# Design review: a minibinder against a bacterial peptidase M15B domain-containing protein

Target, peptidase M15B domain-containing protein: MTRTTLAAWRAMRAAARNDSIELQLVSAYRSVAYQCDVIERKLAAGRSIDEILRVNAPPGHSEHHTGRALDLTSPGVEALTEAFETTDAFAWLSRRAEAFGFALSYPRDNPEGIDYEPWHWARHANPA

Starting binder: MTEKELREEFLKLLRDPRIRTTPGPESSRKEFYRRLRSYRKKGKSTKEIALFGVEFYKNFLARQ

The two are predicted to dock like this:
Amino acid sequence: MTRTTLAAWRAMRAAARNDSIELQLVSAYRSVAYQCDVIERKLAAGRSIDEILRVNAPPGHSEHHTGRALDLTSPGVEALTEAFETTDAFAWLSRRAEAFGFALSYPRDNPEGIDYEPWHWARHANPA
Amino acid sequence: MTEKELREEFLKLLRDPRIRTTPGPESSRKEFYRRLRSYRKKGKSTKEIALFGVEFYKNFLARQ
């Protein structure tokens, strides 16, 4: 992740711990080459391009390439599932993440048409 | 093109160094998803979605 995102993540994680919430980082930065490799493996396993693009960002066009995106979980739930929305950690993030510059990138019915991802939080891009 | 041919073409694009080393701009990401959502609302087939994916990357390379 970027240096400013790392600092913001550390501050947010510490604030959560003060509220007895354990935030766990599943992933952050993904290179374009890494995402290409992920898609290649899914194609080799027999998945169609349509199926893959329902749940995976196309390589070069994922928010994880920016270094501002975090995939988050907490104890007691399977990482990268919708079950995360039921946790106290998700409720905490919904109330407090904006103070650290993080927002939920893909809420239900988002304008980009991406499936709901309660685990995917990203720091706001700076204005150009 | 068949789905098999589109799959092979998509793999060639994913292996292209120009694709593998170059993140697109955020506007390109938003454009991709806007068009994909439109295609799905219109009931486009799995093959038509695959063609969209292949053409999106070919256009990206052409604008280098």

All structures and binding effects described here were computed, not measured.

Step 1. The binder received isoleucine in place of Arg7, tryptophan for Phe10, serine for Pro23 and tyrosine for Thr46. The old residues touched the target's Leu43 and Arg47, Ile49, Val32 and Asp50, respectively. Under these substitutions, predicted affinity fell sharply, and the starting design remained the incumbent. No reliable pose emerged, so the cause could not be located.

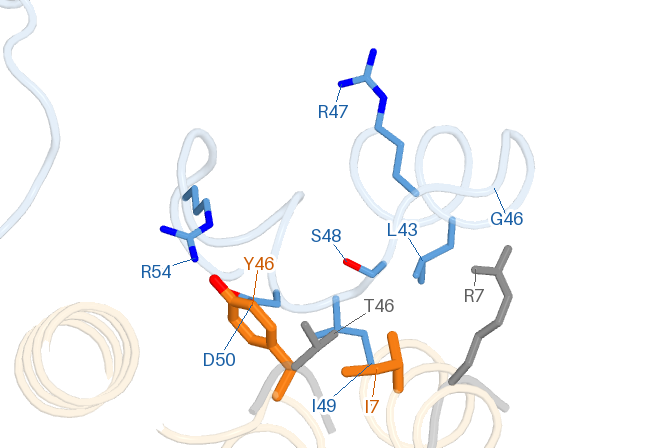
Isoleucine 7 and tyrosine 46, overlaid on the earlier pose near target Leu43, Arg47 and Asp50, with old side chains gray, new ones orange and target residues blue. Here and below, any dashes link polar atoms that lie close in one sampled model; the text goes by what most predictions agree on, which may be fewer bonds.

Step 2. Histidines went in place of Tyr33 and Arg37, serine replaced Thr46, and valine replaced Gly53. Tyr33 had lain against target Pro58, Glu112 and Ile114, Arg37 had bonded to target Pro111's backbone, and Thr46 had met target Asp50; Gly53 had no stable partner. Relative to the incumbent, predicted affinity was raised, and all four were carried forward. His33 and His37 hydrogen-bonded to the target backbone at His61 and Gly113, while Val53 reached target Ile49 and Leu53. Compact polar rings and added hydrophobic surface may both have helped.

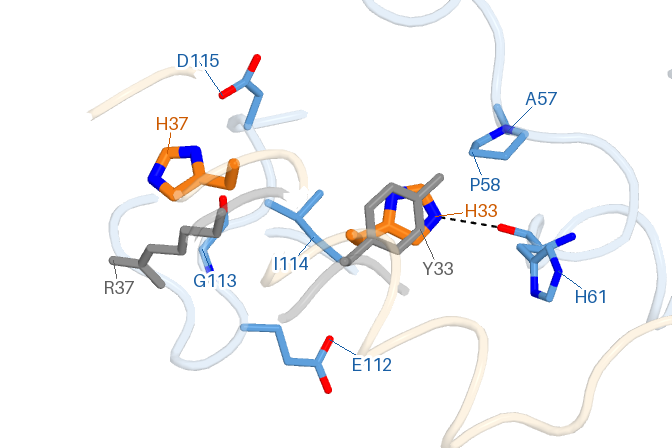
Histidines 33 and 37 beside target Pro58, His61, Gly113 and Ile114.

Step 3. Glutamine went in place of Glu3, threonine replaced Phe10, arginine His37, and leucine Ala50. Glu3 had grazed target Ser48, Phe10 had covered target Ile39, Leu43 and Ile49, His37 had bonded to target Gly113, and Ala50 had touched target Ile49. The variant showed reduced predicted binding. Arg37 found target Asn110's backbone, but Thr10 retained only Leu43, suggesting it was too small for that hydrophobic patch.

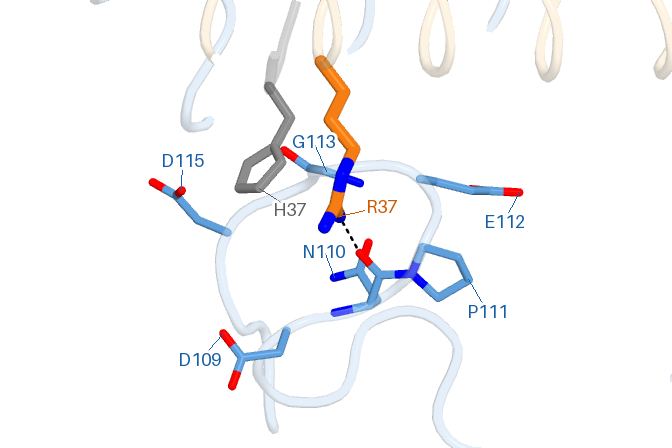
Arginine in place of His37, near target Asn110 and Gly113.

Step 4. Tyrosine went in place of Phe32, which rested on target Pro58 and His61, and glycine in place of Tyr57, which touched target His61 and bonded to Pro59's backbone. Predicted affinity dropped steeply. Tyr32 kept only Pro58, and Gly57 made no lasting contact. Losing the tyrosine ring and hydroxyl probably mattered, and glycine may also have loosened the fourth helix.

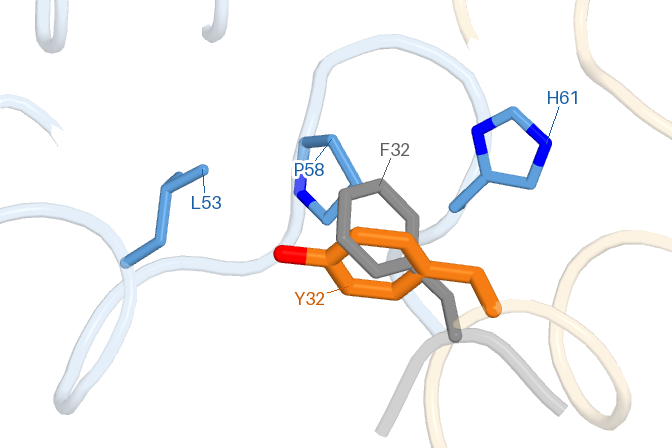
Tyrosine in place of Phe32, near target Leu53, Pro58 and His61.

Step 5. Phenylalanine went in place of Leu14, alongside alanine for Arg34, arginine for Ala50 and aspartate for Tyr57. Leu14 had nestled among target Cys36, Ile39, Glu40 and Pro59, and Arg34 had brushed target Pro111 and Glu112; the others had met target Ile49 and the Pro59–His61 loop. Computed affinity was greatly lowered, with no dependable pose. Crowding at position 14 or charges against nonpolar surface could have been responsible.

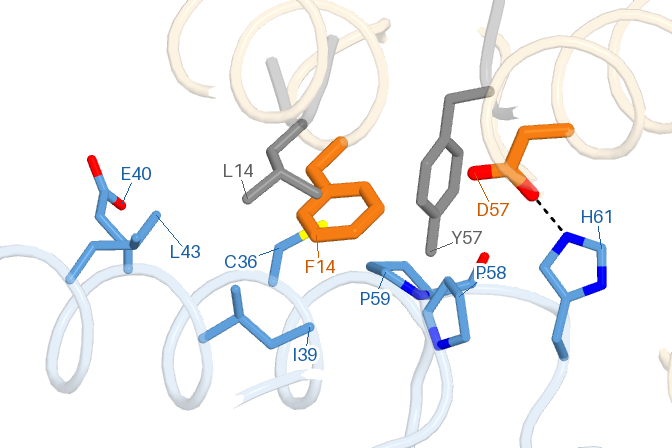
Phenylalanine 14 and aspartate 57, with target Cys36, Ile39, Pro59 and His61.

Step 6. Isoleucines went in place of Leu6, marginally touching target Ile49, and Tyr57, the partner of target Pro59 and His61. This variant showed weaker predicted binding. Position 6 stayed peripheral, while Ile57 only skimmed target Pro58 and Pro59. A short aliphatic side chain apparently could not stand in for tyrosine.

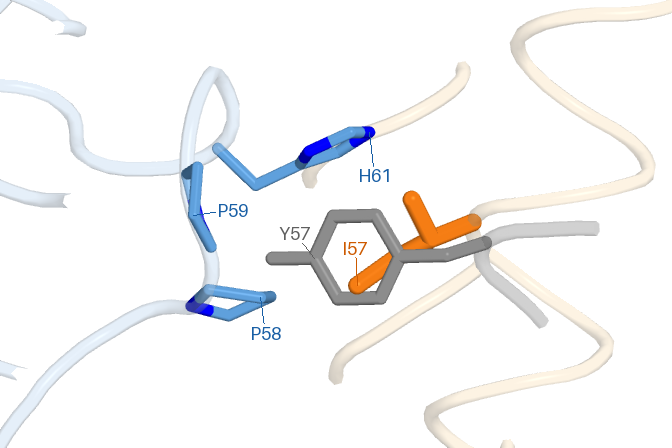
Isoleucine in place of Tyr57, near target Pro58, Pro59 and His61.

Step 7. Valine went in place of Leu14, leucine replaced Ala50, glutamine Phe56, and tyrosine Phe60. Leu14 had filled the target's hollow around Ile39 and Pro59, Ala50 had met target Ile49, and both phenylalanines had touched target His61, Phe56 only lightly. Under these substitutions, expected affinity went down. Val14 fell short of Ile39 and Pro59, and positions 56 and 60 left His61, so thinner packing was a plausible cause.

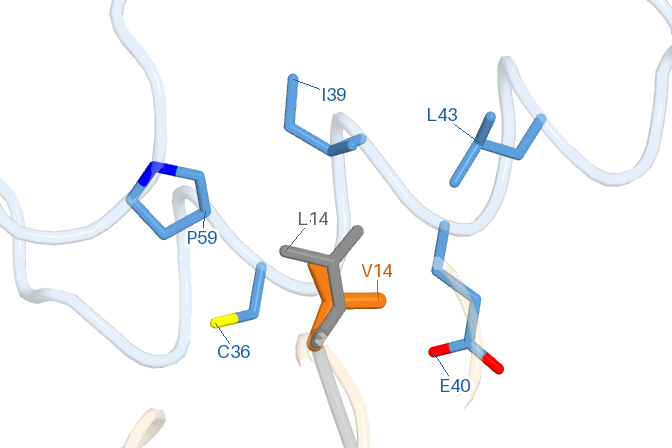
Valine in place of Leu14, among target Cys36, Ile39, Glu40 and Pro59.

Step 8. Asparagines went in place of Ser28, which brushed target His61, and His33, which bonded to its backbone. Arginine replaced binder Ile49, beside target Asp50, and leucine replaced Ala50, beside target Ile49. Predicted affinity was lowered relative to the incumbent. Arg49 gained a salt bridge to Asp50, but Asn33 bonded to target Glu112 instead of His61, and binder Val53 left target Ile49. The new polar links seemingly failed to compensate.

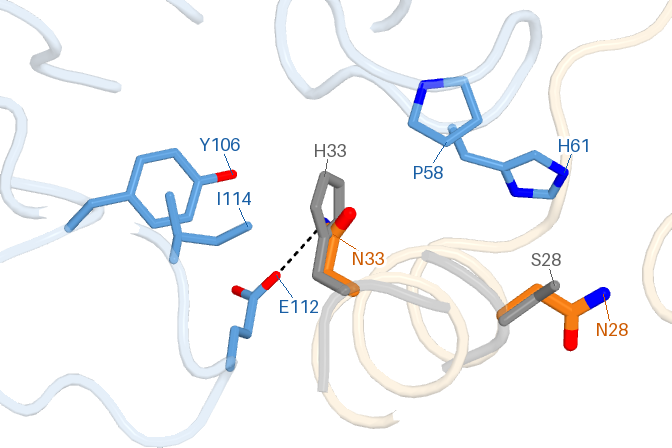
Asparagines 28 and 33 near target His61, Glu112 and Ile114.

Step 9. Histidine went in place of Arg29, which lay along target His61, Ser62 and Glu63 and bonded to Tyr106, and methionine in place of Tyr57, next to target Pro59 and His61. The variant showed reduced binding in the model. His29 preserved the packing but not the hydrogen bond, and Met57 touched only target Pro58. Either loss could have explained the decline.

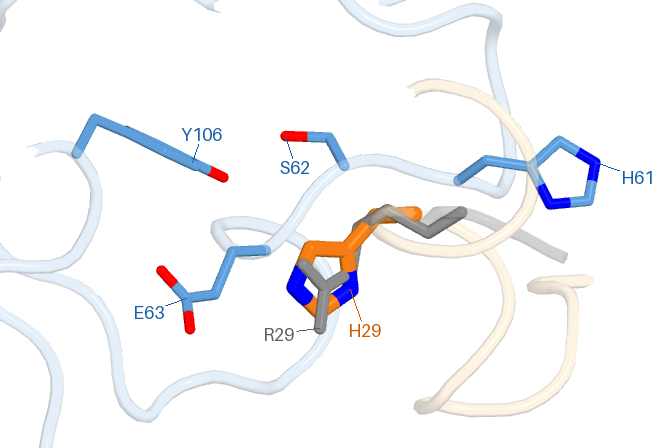
Histidine in place of Arg29, beside target His61, Ser62, Glu63 and Tyr106.

Step 10. Tyrosine went in place of Arg20, with arginine for Gly24, methionine for Lys30 and leucine for Tyr57. Arg20 had formed salt bridges with target Asp37 and Glu40, and Lys30 with target Glu112; Gly24 and Tyr57 had bonded to the target backbone at Gly60 and Pro59. Predicted affinity fell a long way, and no trustworthy pose was found. Removing charge pairs while crowding a close backbone approach may have been too much.

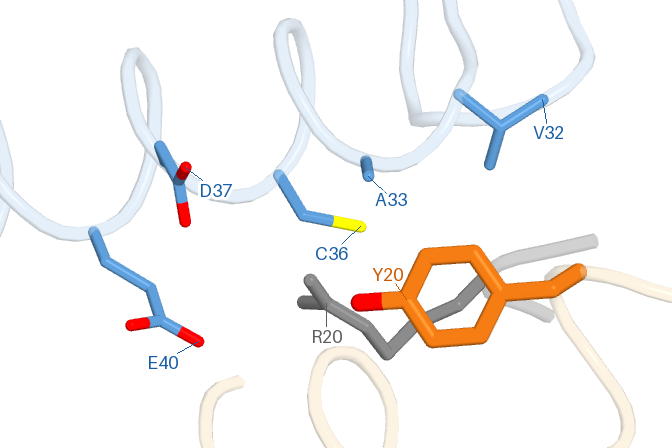
Tyrosine in place of Arg20, near target Ala33, Asp37 and Glu40.

Step 11. Valine went in place of Arg20 and asparagine in place of Lys30, the partners of target Asp37 and Glu40, and of target Glu112. Computed affinity was lowered. Val20 kept the backbone hydrogen bond to target Ala33, but the salt bridges at both positions vanished, suggesting that these acidic patches favored positive charge.

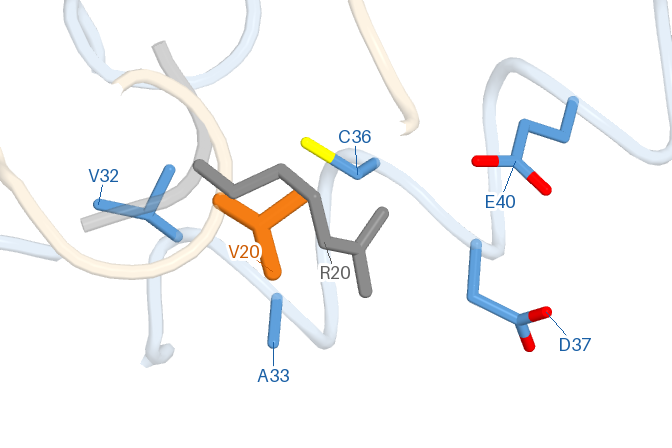
Valine in place of Arg20, near target Ala33, Cys36 and Asp37.

Step 12. Serine went in place of Ala50, against target Ile49, and tryptophan in place of Tyr57, against target Pro59 and His61. The variant showed much weaker predicted binding. Ser50 still touched Ile49, while Trp57 lay on target Pro58 and Pro59 without the hydrogen bond or the His61 contact. Aromatic bulk alone seemed insufficient, although a polar serine beside isoleucine may have contributed.

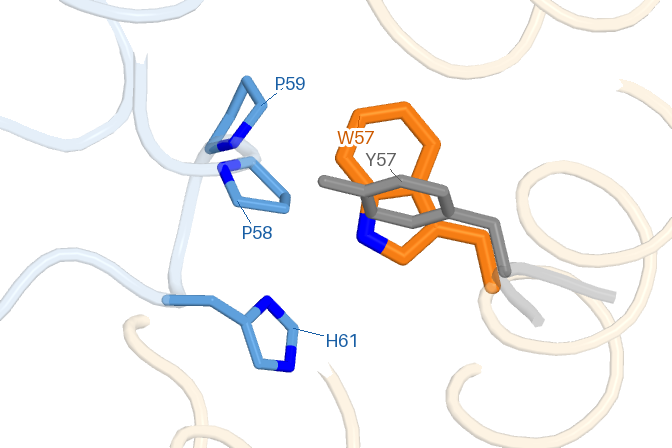
Tryptophan in place of Tyr57, beside target Pro58, Pro59 and His61.

Step 13. Asparagines went in place of Arg15 and Phe56, glycine replaced Phe32, and glutamine Ser46. Phe32 had rested on target Pro58 and His61; the others had only grazed the target, at Glu40, His61, and Ser48 and Asp50. Under these substitutions, expected affinity plunged, and the pose became uncertain. Removing the Phe32 ring was the leading suspect, though it was not tested alone.

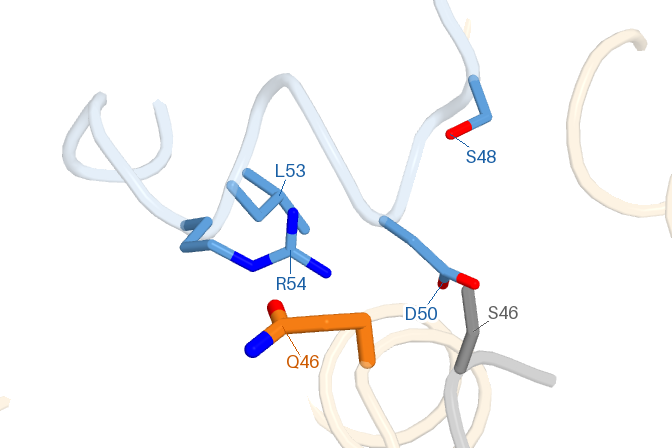
Glutamine in place of Ser46, near target Ser48, Asp50 and Arg54.

Step 14. Isoleucine went in place of Leu13, threonine replaced Ile19, valine Pro23, and leucine Glu55. Pro23 had touched target Val32, Ile19 had skimmed target Val32 and Cys36, and the others had no regular partners. Predicted affinity was neither clearly raised nor lowered, so the incumbent stood. Val23 shifted to target His65. Binder Arg20 lost its bridge to target Glu40, which therefore looked dispensable.

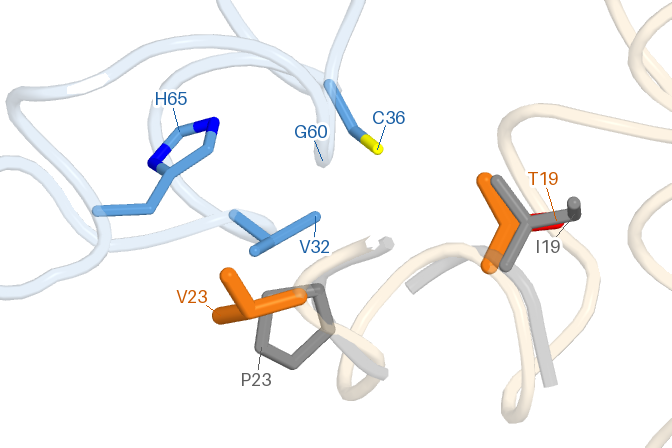
Valine 23 and threonine 19 near target Val32, Cys36 and His65.

Step 15. Asparagine went in place of Thr21 and serine in place of Pro25, neither of which had consistently touched the target. The variant showed improved predicted binding and became the incumbent. The new residues also stayed clear, but binder Arg29 gained a salt bridge to target Glu63. The loop before the third helix may have settled differently; direct contacts did not explain the gain.

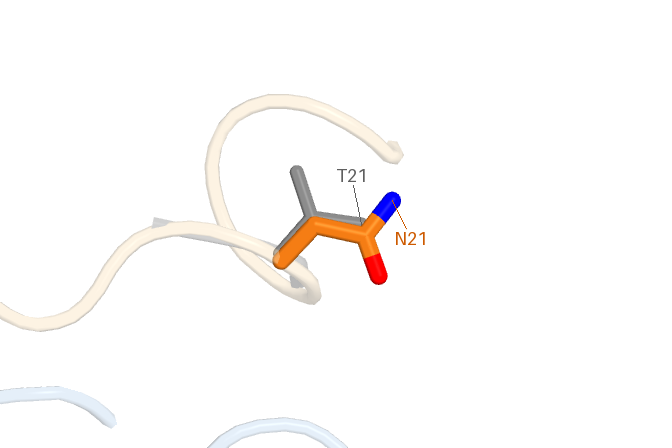
Asparagine in place of Thr21, with no target residue close enough to draw.

Step 16. Histidine went in place of Arg15, at the edge of target Glu40, and asparagine in place of Arg29, which bridged target Glu63 and Glu112. Modelled affinity went down sharply. His15 gained a hydrogen bond to Glu40, but Asn29 kept only target His61. As in step 9, position 29 appeared to need arginine's reach and charge.

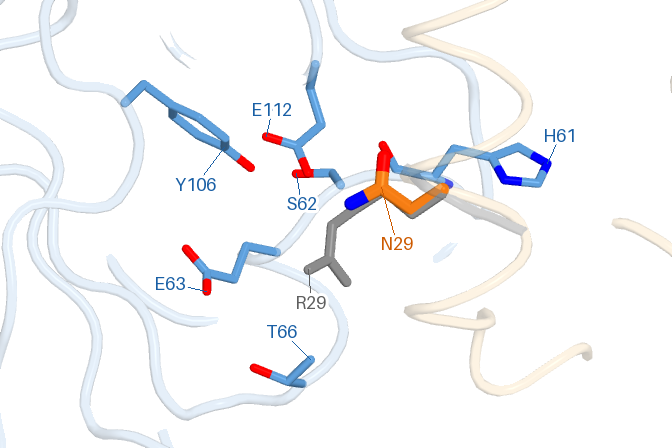
Asparagine in place of Arg29, near target His61, Glu63 and Glu112.

Step 17. Glutamates went in place of Leu14, near target Ile39, Glu40 and Pro59, and Phe32, on target Pro58 and His61. Relative to the incumbent, predicted affinity was drastically lowered, leaving no credible pose. Burying carboxylates at largely nonpolar sites, one beside an acidic residue, was probably costly.

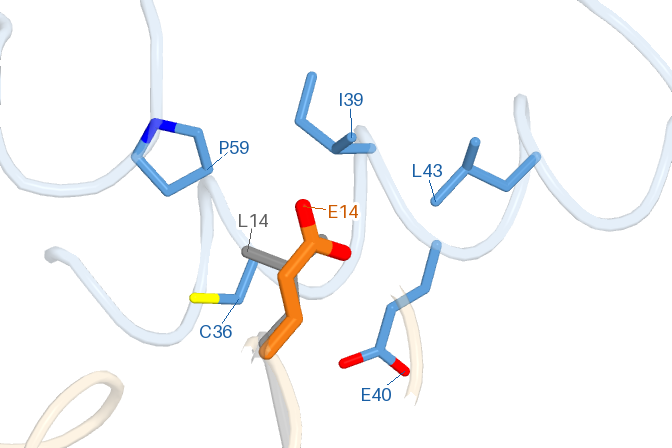
Glutamate 14 overlaid on the earlier pose, near target Ile39, Glu40 and Pro59.

Step 18. Valine went in place of Phe10, leucine replaced Thr22, histidine Lys30, and asparagine His33. On the target, the old residues had respectively covered Ile39, Leu43 and Ile49, brushed Val32, touched Glu112, and bonded to His61's backbone. The variant showed greatly reduced predicted binding. Val10 retained only Leu43, and His30 and Asn33 both bonded to Glu112. The lost packing and His61 bond echoed steps 3 and 8 and probably outweighed those additions.

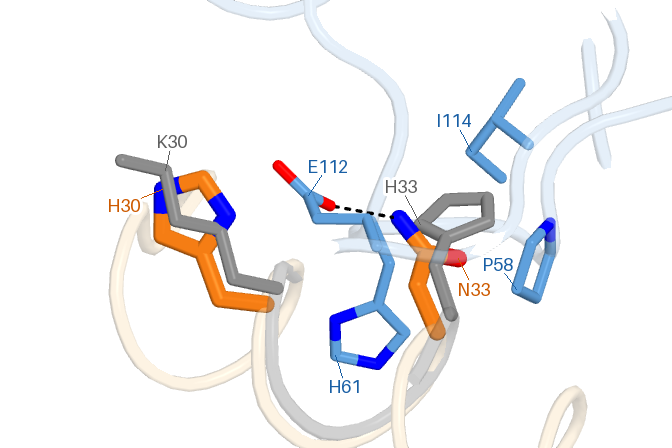
Asparagine 33 and histidine 30 near target His61, Glu112 and Ile114.

The best design came from step 15, combining Asn21, Ser25, His33, His37, Ser46 and Val53. It was predicted to bind far better than the starting design, with a confidently modelled interface.

Final binder: MTEKELREEFLKLLRDPRIRNTPGSESSRKEFHRRLHSYRKKGKSSKEIALFVVEFYKNFLARQ

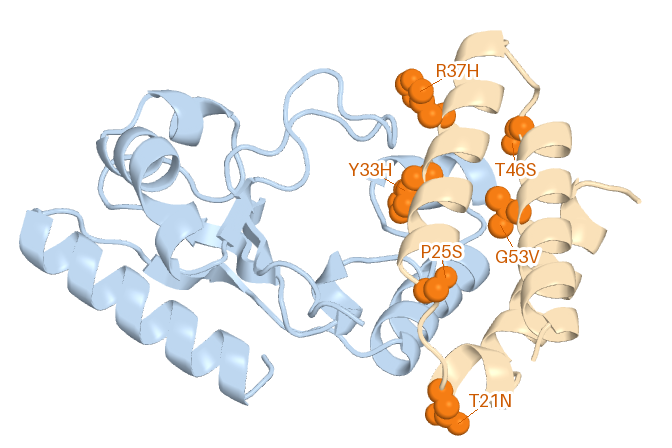
The final complex, with the target pale blue, the binder pale orange and side chains that differ from the start as orange spheres.

No substitution was tested alone, so the preferences are inferences. The predictions favored hydrophobic cover for target Ile39, Leu43, Ile49 and Leu53, supplied by binder Phe10, Leu11, Leu14, Ala50 and Val53. Along the target's Pro58–His61 loop, they favored Phe32 for packing, with Gly24, His33 and Tyr57 bonding to the backbone, while binder His37 did the same at target Gly113. Long, positive side chains suited the acidic patches: binder Arg20 at target Asp37, Arg29 at Glu63 and Glu112, and the never-varied Arg40 at Asp50.

The predictions disfavored variants that shrank binder Phe10, resized or charged Leu14, enlarged Ala50, or replaced Arg20, Arg29, Phe32 or His33. Every variant lacking Tyr57 also fared worse. The most accommodating region was the binder's second helix and following loop, at positions 19, 21, 23 and 25.